# Design review: a minibinder against nicotine blue oxidoreductase

The starting design is a 67-residue minibinder with two helices, and the modelling finds no settled place for it on its target, nicotine blue oxidoreductase from Eubacteriales. All structures and binding effects described here come from prediction, not from laboratory measurement.

Target sequence, which may be one domain of the protein: MRLGCVLMASGFGKRFGGNKLLAVVEGKTLLRRTMEAIPPSLFDRAAVVSQYEEVLSRASGKGYLSIFNPGAAEGISASLRLGLEAMGDMDGILFAVCDQPWLTKKSVVRLIRVFRDHPDRITALSYEKKRGNPVIFPAGLFPELNLLRGEDGGRTVISWNPNLLMTVEASSARELMDVDYSQ

Starting design: MIENYLSEYISREAKEMTLAALGKNIFFYTKEIKSGKLSGDKREKKIKELKELIEDYIALYKDLYLN

In silico complex, binder last:
């Protein structure tokens, strides 16, 4: 089984005036915290998708393939298509957002293990029935993801396939918390 | 892009999977448009995207079954 990882780092940082992924939370950038929770060594291939050169450069220094996203203004779907292009030969892809500073490697490893046991299912991190990120999609769903447009993303495909969803319980709600800094 | 799925690198099985996915996307886009939850420019953009999906479906169908 071959597993890919795509860090979705194309967000515009809502109210941050740009690239919130370089914002520091308790001594580390959001990007660095994400990469520590999701090390490339857990995957057969790992990539970062971003329009920001600094994000691509820092992730490359940690072993991620860098994928420039010229279509970031379209929405989340553009990032997914680029990730799928790089990972189309994988049996599954873990998609992660980079604004969850408290995500743990332990939860990521658990997601991977559950997916390996159920490789035709969608495996998502959740807490007390609130589903979140990361999410692992099986190869059978890559065509559906690739056909999304605009602001449609992974949650769209999850909603179309509720019978395929499996959840992994996070240690706490904190792991699923995202950061939305104002400038 | 549907054109990547029409290329010589794509097996018949993969094309059939893509056709099924196109059908599913068409179904859900249609449902979203009919729900009344979209308005204005968002609704018109979704309709344009739906039309493109239908065109892609027809093209792939022809490639699989009519060529």
């Amino acid at each position: 089984m071959r597993l890919g990882c795509v860090l979705m780092a194309s967000g515009f940082g809502k109210r941050f005036g740009g690239n919130k992924l370089l914002a520091v939370v308790e001594g580390k950038t959001l990007l660095r915290r994400t990469m520590e929770a999701i090390p490339p060594s857990l995957f057969d291939r790992a990539a970062v998708v971003s329009q920001y050169e600094e994000v691509l450069s820092r992730a490359s220094g940690k072993g991620y393939l860098s994928i420039f996203n010229p279509g970031a203004a379209e929405g989340i779907s553009a990032s997914l298509r680029l990730g799928l292009e790089a990972m189309g030969d994988m049996d599954g892809i873990l998609f992660a957002v980079c604004d969850q500073p408290w995500l743990t490697k332990k939860s990521v490893v658990r997601l991977i293990r559950v997916f390996r046991d159920h490789p035709d299912r969608i495996t998502a991190l959740s807490y007390e029935k609130k589903r979140g990120n990361p999410v692992i999609f099986p190869a059978g769903l890559f065509p559906e993801l690739n056909l999304l447009r605009g602001e449609d993303g992974g949650r769209t495909v999850i909603s179309w396939n509720p019978n395929l969803l499996m959840t992994v319980e996070a240690s706490s709600a904190r792991e699923l918390m995202d950061v939305d800094y104002s400038q | 892009m549907i054109e990547n799925y029409l290329s010589e690198y794509i097996s018949r099985e993969a094309k059939e999977m893509t056709l099924a996915a196109l059908g599913k996307n068409i179904f859900f886009y249609t449902k979203e448009i009919k729900s009344g939850k979209l308005s204005g420019d968002k609704r018109e953009k979704k309709i344009k995207e739906l039309k493109e999906l239908i065109e892609d479906y027809i093209a792939l169908y022809k490639d699989l079954y009519l060529n």

Each mutant is made from the best design so far, called the parent, and is compared with it. A script chooses the changes, all of which are in the binder.

1. Against the target, the p.Tyr5Trp + p.Ala21Phe + p.Glu49Lys form is predicted to perform worse than the parent. It enlarges an aromatic residue in a loop, adds a bulky ring to helix 1 and reverses a charge on helix 2. Neither design can be placed reliably on the target, so contacts cannot explain the loss, and no single change can be blamed.

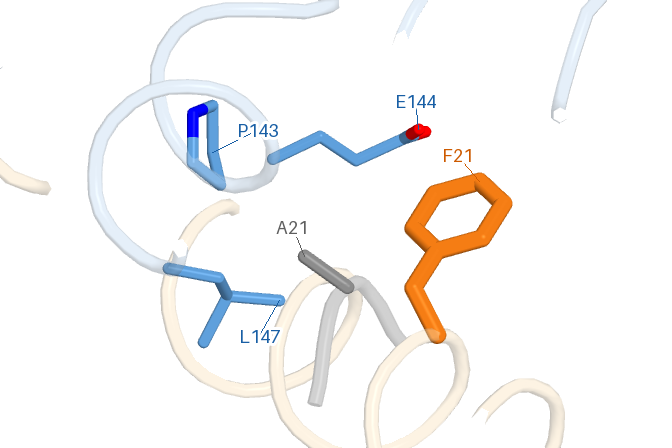
The p.Ala21Phe change, with the old side chain in gray, the new one in orange and target Pro143, Glu144 and Leu147 in blue. These views use one predicted model apiece and draw its polar contacts as dashes; the description keeps to bonds found in a majority of the models.

2. After p.Phe28Met, the predicted affinity for the target is about the same. This helix 1 position stays hydrophobic while trading a rigid ring for a flexible chain. The binder's placement is uncertain with either residue, so the tie says little about what the position needs, and Phe28 stays.

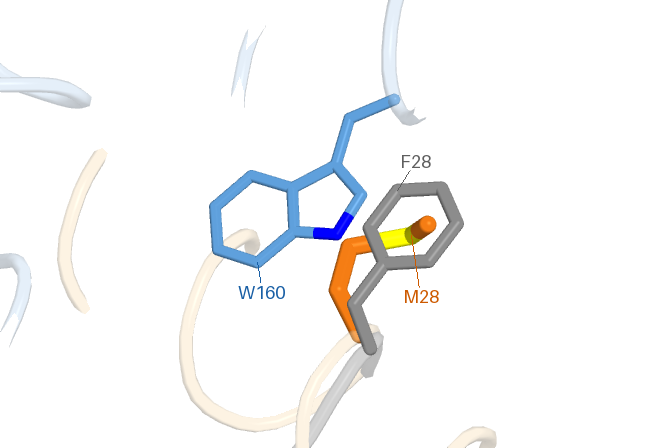
The p.Phe28Met change, shown with target Trp160.

3. The interface of p.Leu22Met is expected to be worse than the parent's. A branched hydrophobic side chain on helix 1 becomes a longer, more mobile one. There is no dependable binding mode before or after, which leaves the cause open.

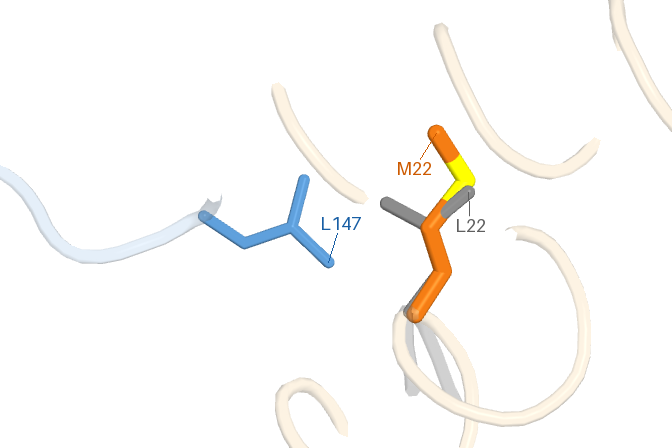
Binder position 22 in p.Leu22Met, with target Leu147.

4. The p.Ala21Met + p.Asn25Gln + p.Tyr29Ala mutant is predicted to bind the target worse. The changes fall on successive turns along one face of helix 1, adding hydrophobic bulk, lengthening a polar amide and removing an aromatic ring. The reshaped face still finds no definite site, and the three effects cannot be separated.

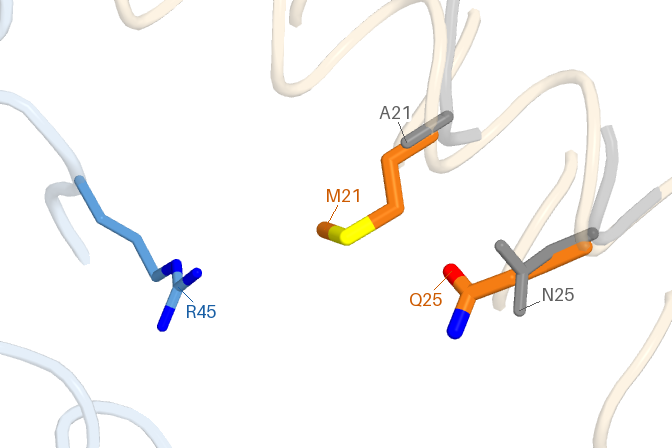
The p.Asn25Gln and p.Ala21Met changes with target Arg45, the old binder laid onto the new pose.

5. In the calculations, p.Leu22Phe weakens binding. The binder again lacks a trustworthy placement, so no particular contact accounts for this. Both methionine and phenylalanine fare worse than leucine here, which suggests that hydrophobicity alone is not enough and that shape may matter.

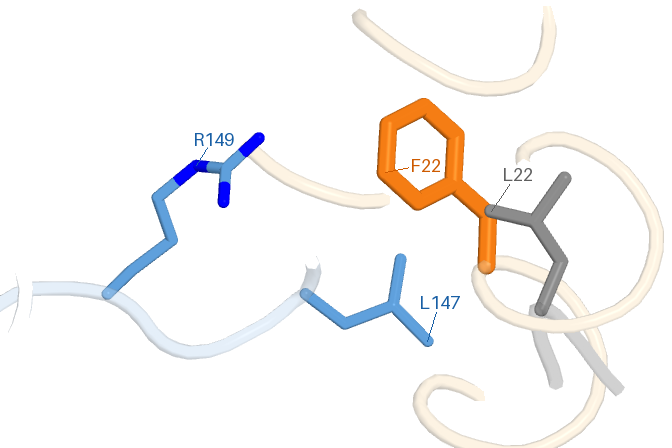
The p.Leu22Phe change, with target Leu147 and Arg149.

6. The p.Glu49Lys form is predicted to perform worse than the parent. This isolates the helix 2 charge reversal from the first mutant and shows that it is unfavorable alone, although it does not clear the other two changes. With both poses uncertain, there is no structural explanation. The starting design remains the parent.

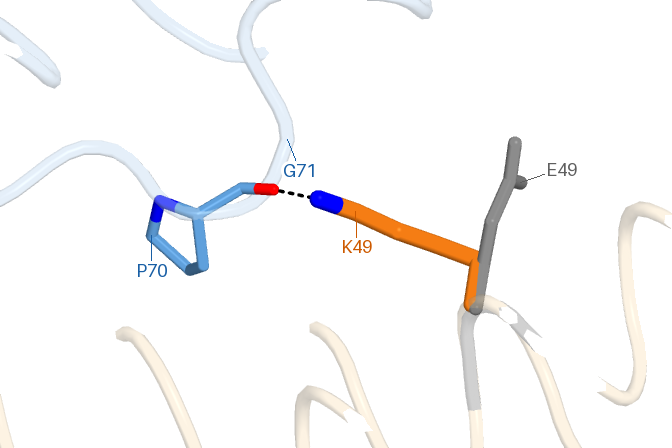
The p.Glu49Lys change with target Pro70 and Gly71, the old binder superposed on the new pose.

7. After p.Asn25Phe, the predicted affinity is far higher. With asparagine at this helix 1 position, the binder has no defined site. With phenylalanine, it settles so that the ring lies against target Glu144, Leu147, Leu148 and Trp160. The leucines, the indole and the carbon stem of the glutamate offer a largely nonpolar surface, which probably suits a hydrophobic ring much better than a small amide. This mutant becomes the parent.

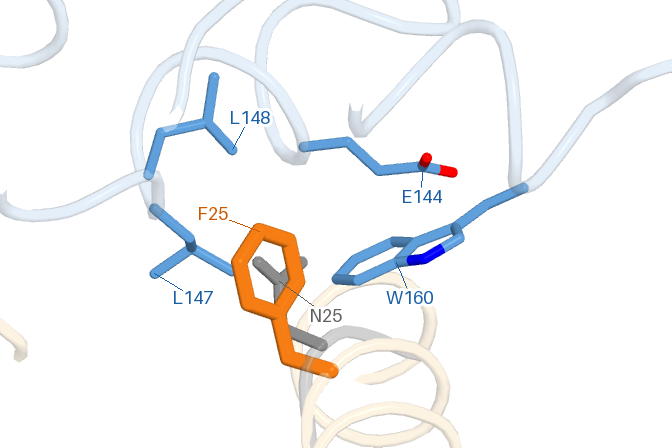
The p.Asn25Phe change among target Glu144, Leu147, Leu148 and Trp160.

8. The modelled interface of p.Tyr5Phe + p.Met17Tyr + p.Phe25Leu is far worse than the parent's. In the parent, Tyr5 hydrogen-bonds to target Asn146, Met17 rests on target Gly140 and Pro143, and Phe25 covers the nonpolar patch. The mutant no longer holds a clear pose. Leucine may cover too little of that patch, or tyrosine may fit poorly where methionine lay, but neither is tested alone.

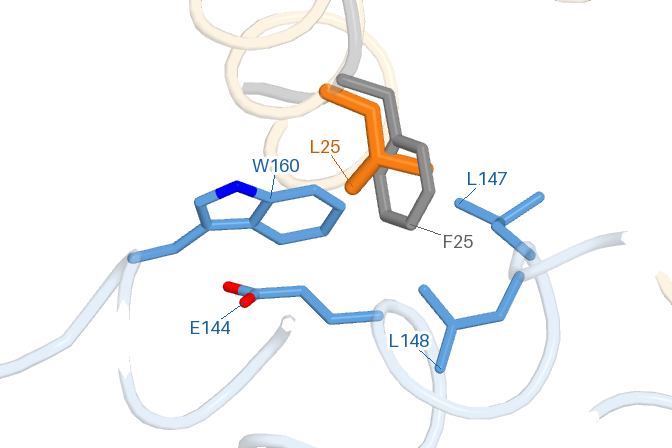
The p.Phe25Leu change, with target Glu144, Leu147, Leu148 and Trp160.

9. The p.Lys24Gly mutant is predicted to bind far worse. Binder Lys24, on helix 1, lies along target Glu144 and Trp160, forming a salt bridge with the glutamate and a hydrogen bond with target Asn161. Glycine has no side chain to do any of this, and the placement becomes uncertain. It also tends to destabilize helices, which could add to the cost right beside binder Phe25.

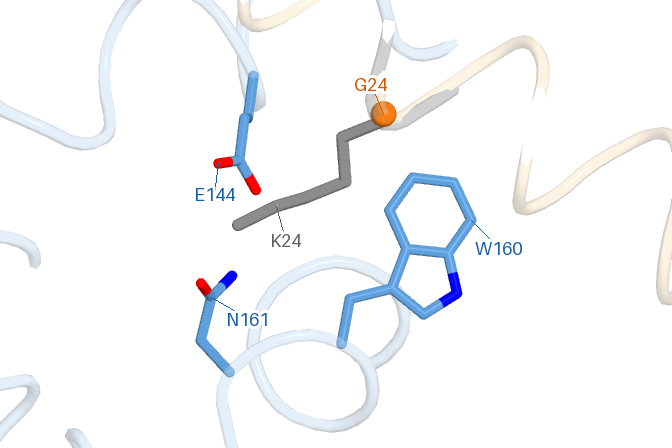
The p.Lys24Gly mutant laid onto the parent's pose, with target Glu144, Trp160 and Asn161.

10. In the calculations, p.Asp63Asn leaves binding essentially unchanged. Neither the acid nor its neutral amide makes a lasting contact with the target from this part of helix 2, which probably explains why the charge matters so little. The parent keeps Asp63.

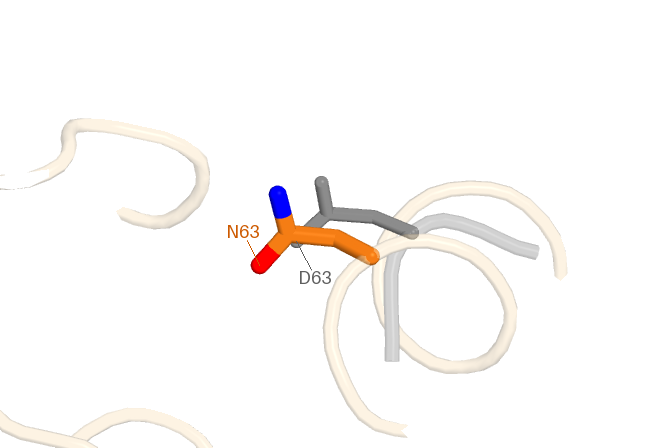
The p.Asp63Asn change, with no target residue near enough to draw.

11. Against the target, the p.Phe25Tyr form is predicted to perform far worse than the parent. The ring still meets target Glu144, Leu147, Leu148 and Trp160, and the tyrosine adds hydrogen bonds to the target backbone at Glu144 and Leu148. These contacts alone do not explain the loss. Stripping water from the hydroxyl may cost more than the bonds repay, or making room for it may shift the ring. Extra hydrogen bonds do not guarantee a better interface.

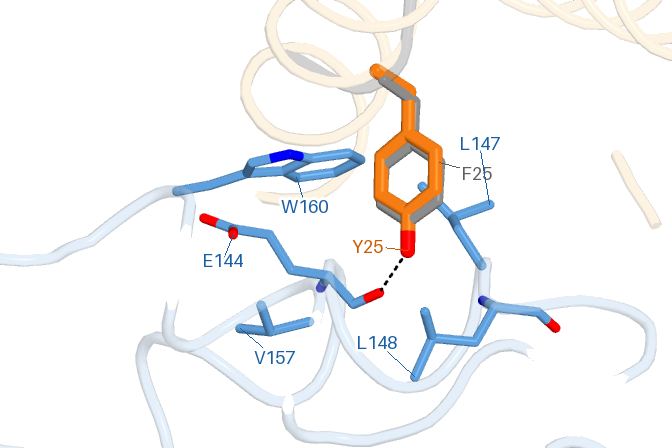
The p.Phe25Tyr change among target Glu144, Leu147, Leu148, Val157 and Trp160.

12. After p.Tyr5Trp + p.Phe28Ile + p.Ser35Glu, the computed affinity is far lower. The parent's Tyr5 bonds to target Asn146 and its Phe28 leans on target Trp160, while its Ser35 has no regular partner. The mutant cannot be placed with confidence. Replacing the ring beside the target's indole with a shorter, beta-branched side chain is a plausible cause, though the larger loop residue or the added charge could contribute.

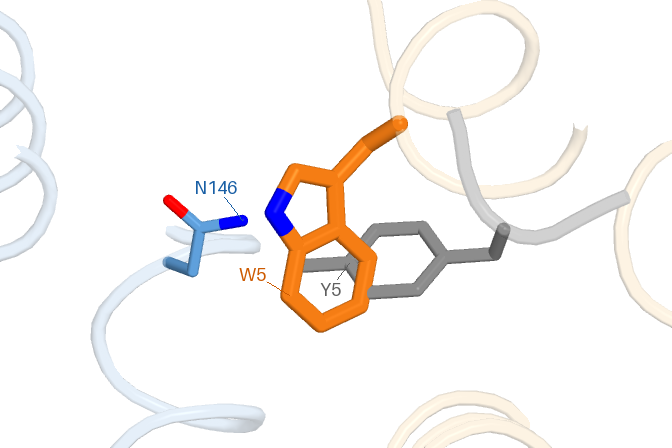
The p.Tyr5Trp change with target Asn146, the mutant laid onto the parent's pose.

13. The interface of p.Lys24Arg + p.Glu49Leu + p.Glu52Arg is expected to be far worse than the parent's. Of the original binder residues, Lys24 is well engaged with target Glu144, Trp160 and Asn161, Glu49 only grazes target Arg149, and Glu52 makes no consistent contact. The defined pose disappears in the mutant. Arginine keeps the charge at position 24, but its broad, flat tip may not fit as lysine does. The accompanying helix 2 changes keep that reading tentative.

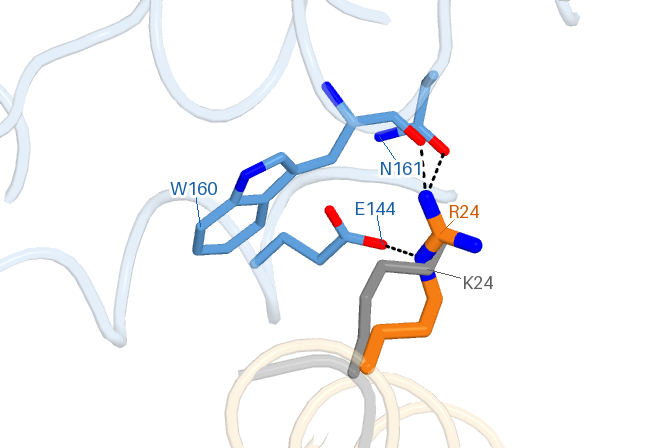
The p.Lys24Arg change, with target Glu144, Trp160 and Asn161.

14. The p.Phe27Tyr + p.Lys34Glu + p.Glu49Tyr mutant is predicted to bind far better. Where binder Glu49 merely brushes target Arg149, Tyr49 lies against it and hydrogen-bonds to the backbone of target Leu147. Elsewhere, binder Tyr29 gains a hydrogen bond to target Asp152. Positions 27 and 34, on helix 1, have no stable contact before or after. Tyr49, offering both a flat face and a polar tip, has the most visible role, but its share of the gain is not isolated. All three changes pass into the new parent.

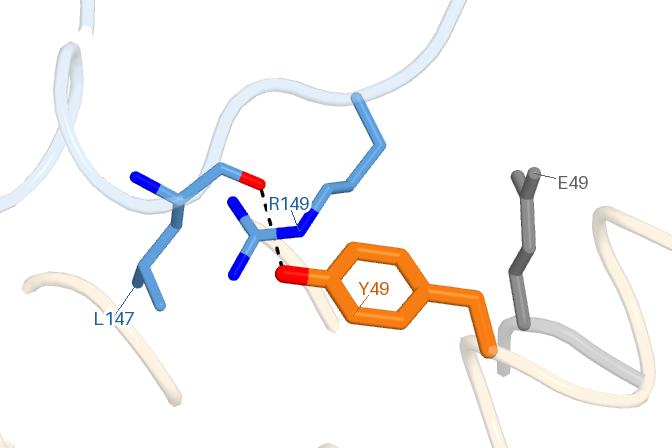
The p.Glu49Tyr change, with target Leu147 and Arg149.

15. In the calculations, p.Ala21Gly + p.Phe28Val + p.Tyr29Phe greatly weakens binding. In the parent, Ala21 fits against target Pro143 and Glu144, Phe28 and Tyr29 both contact target Trp160, and Tyr29 bonds to target Asp152. The changes take a methyl group, a ring and a hydroxyl from this face, and no reliable pose remains. Lost contacts may combine with the lower helix propensity of glycine and valine.

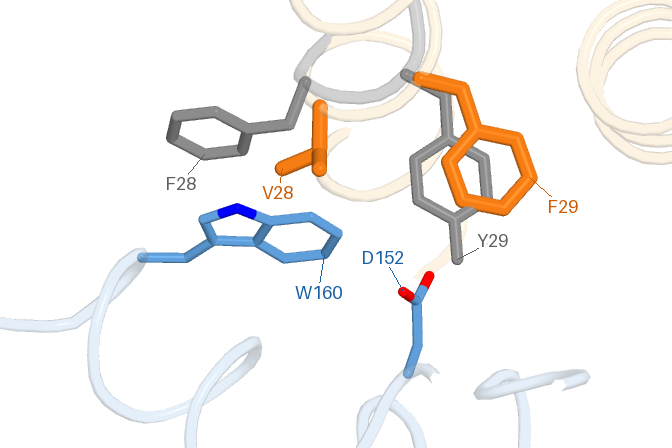
The p.Tyr29Phe and p.Phe28Val changes with target Asp152 and Trp160, the mutant laid onto the parent's pose.

16. The p.Tyr5Phe + p.Phe28Tyr + p.Tyr49Lys form is predicted to perform far worse than the parent. Binder position 5 loses its bond to target Asn146, while the ring at 28 still meets target Trp160. Binder Lys49 gives up the backbone bond to target Leu147 and scarcely reaches target Arg149, whose like charge may repel it. That is a reasonable source of the loss, but the other changes could share in it.

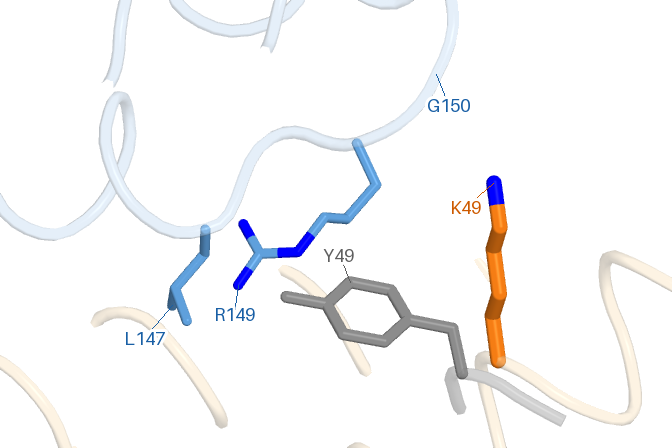
The p.Tyr49Lys change, with target Leu147, Arg149 and Gly150.

17. After p.Tyr5Phe alone, the predicted affinity is about the same. The loop residue loses its hydrogen bond to target Asn146 and keeps no steady contact, so that bond appears dispensable. The large losses in mutants 8 and 16 therefore probably stem from their other changes, although mutant 8 has a different parent. Tyr5 is retained.

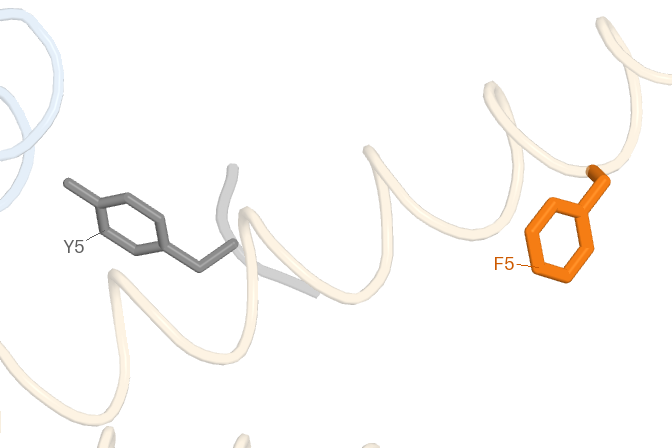
The p.Tyr5Phe change, the old binder laid onto the new pose, with no target residue close enough to draw.

18. The modelled interface of p.Lys24Met is far worse than the parent's. Methionine suits a helix and resembles the nonpolar stem of lysine, but it cannot replace the salt bridge to target Glu144 or donate a hydrogen bond to target Asn161. As with glycine, the binder loses its clear placement. Taken together, these results suggest that the charged tip matters, beyond side-chain length or helix stability.

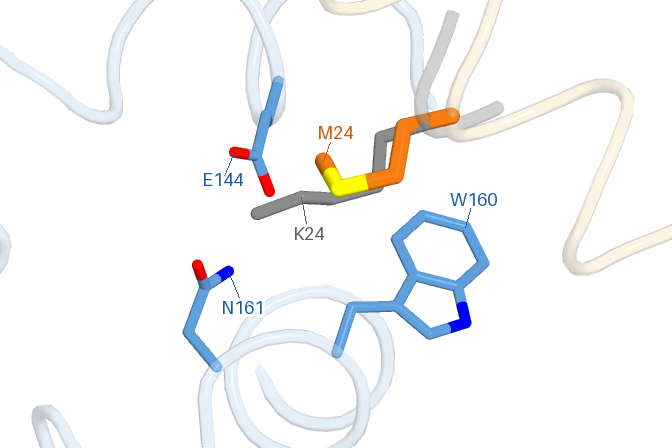
The p.Lys24Met change, with target Glu144, Trp160 and Asn161.

The best design overall is mutant 14, which differs from the start by p.Asn25Phe + p.Phe27Tyr + p.Lys34Glu + p.Glu49Tyr. It is predicted to bind far better than the starting design, and its interface is modelled with confidence.

Final design: MIENYLSEYISREAKEMTLAALGKFIYFYTKEIESGKLSGDKREKKIKYLKELIEDYIALYKDLYLN

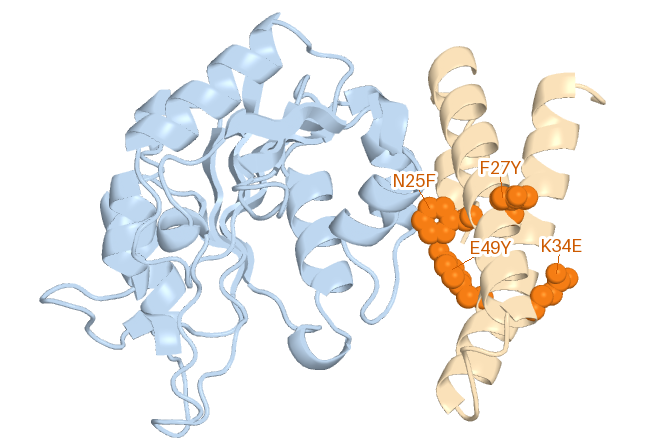
The whole final complex, with the target in pale blue, the binder in pale orange and the side chains that differ from the start as orange spheres.

On this target, the predictions favor a helix that presents a hydrophobic ring to the patch formed by target Glu144, Leu147, Leu148 and Trp160. Binder Phe25 fills that role, and the neighboring Lys24 supplies a long, positively charged side chain for target Glu144 and Asn161. These two positions have the firmest support, because single changes at each have large effects.

Around them, the favored design sets Met17 and the small Ala21 against target Pro143, Leu22 against target Leu147, and the rings of Phe28 and Tyr29 against target Trp160. Target Asp152 takes a hydrogen bond from binder Tyr29 and a salt bridge from binder Lys46, while binder Tyr49 links helix 2 to target Leu147 and Arg149. These preferences are less certain, since they rest mainly on modelled contacts and combined changes. The binder's Tyr5 hydroxyl and Asp63 charge appear to matter little.

The predictions argue against a hydroxyl or a small amide at binder position 25, against removing the charge at 24, and against lysine at 49. More tentatively, they disfavor trimming the helix 1 face, especially by exchanging its aromatic rings for smaller aliphatic side chains.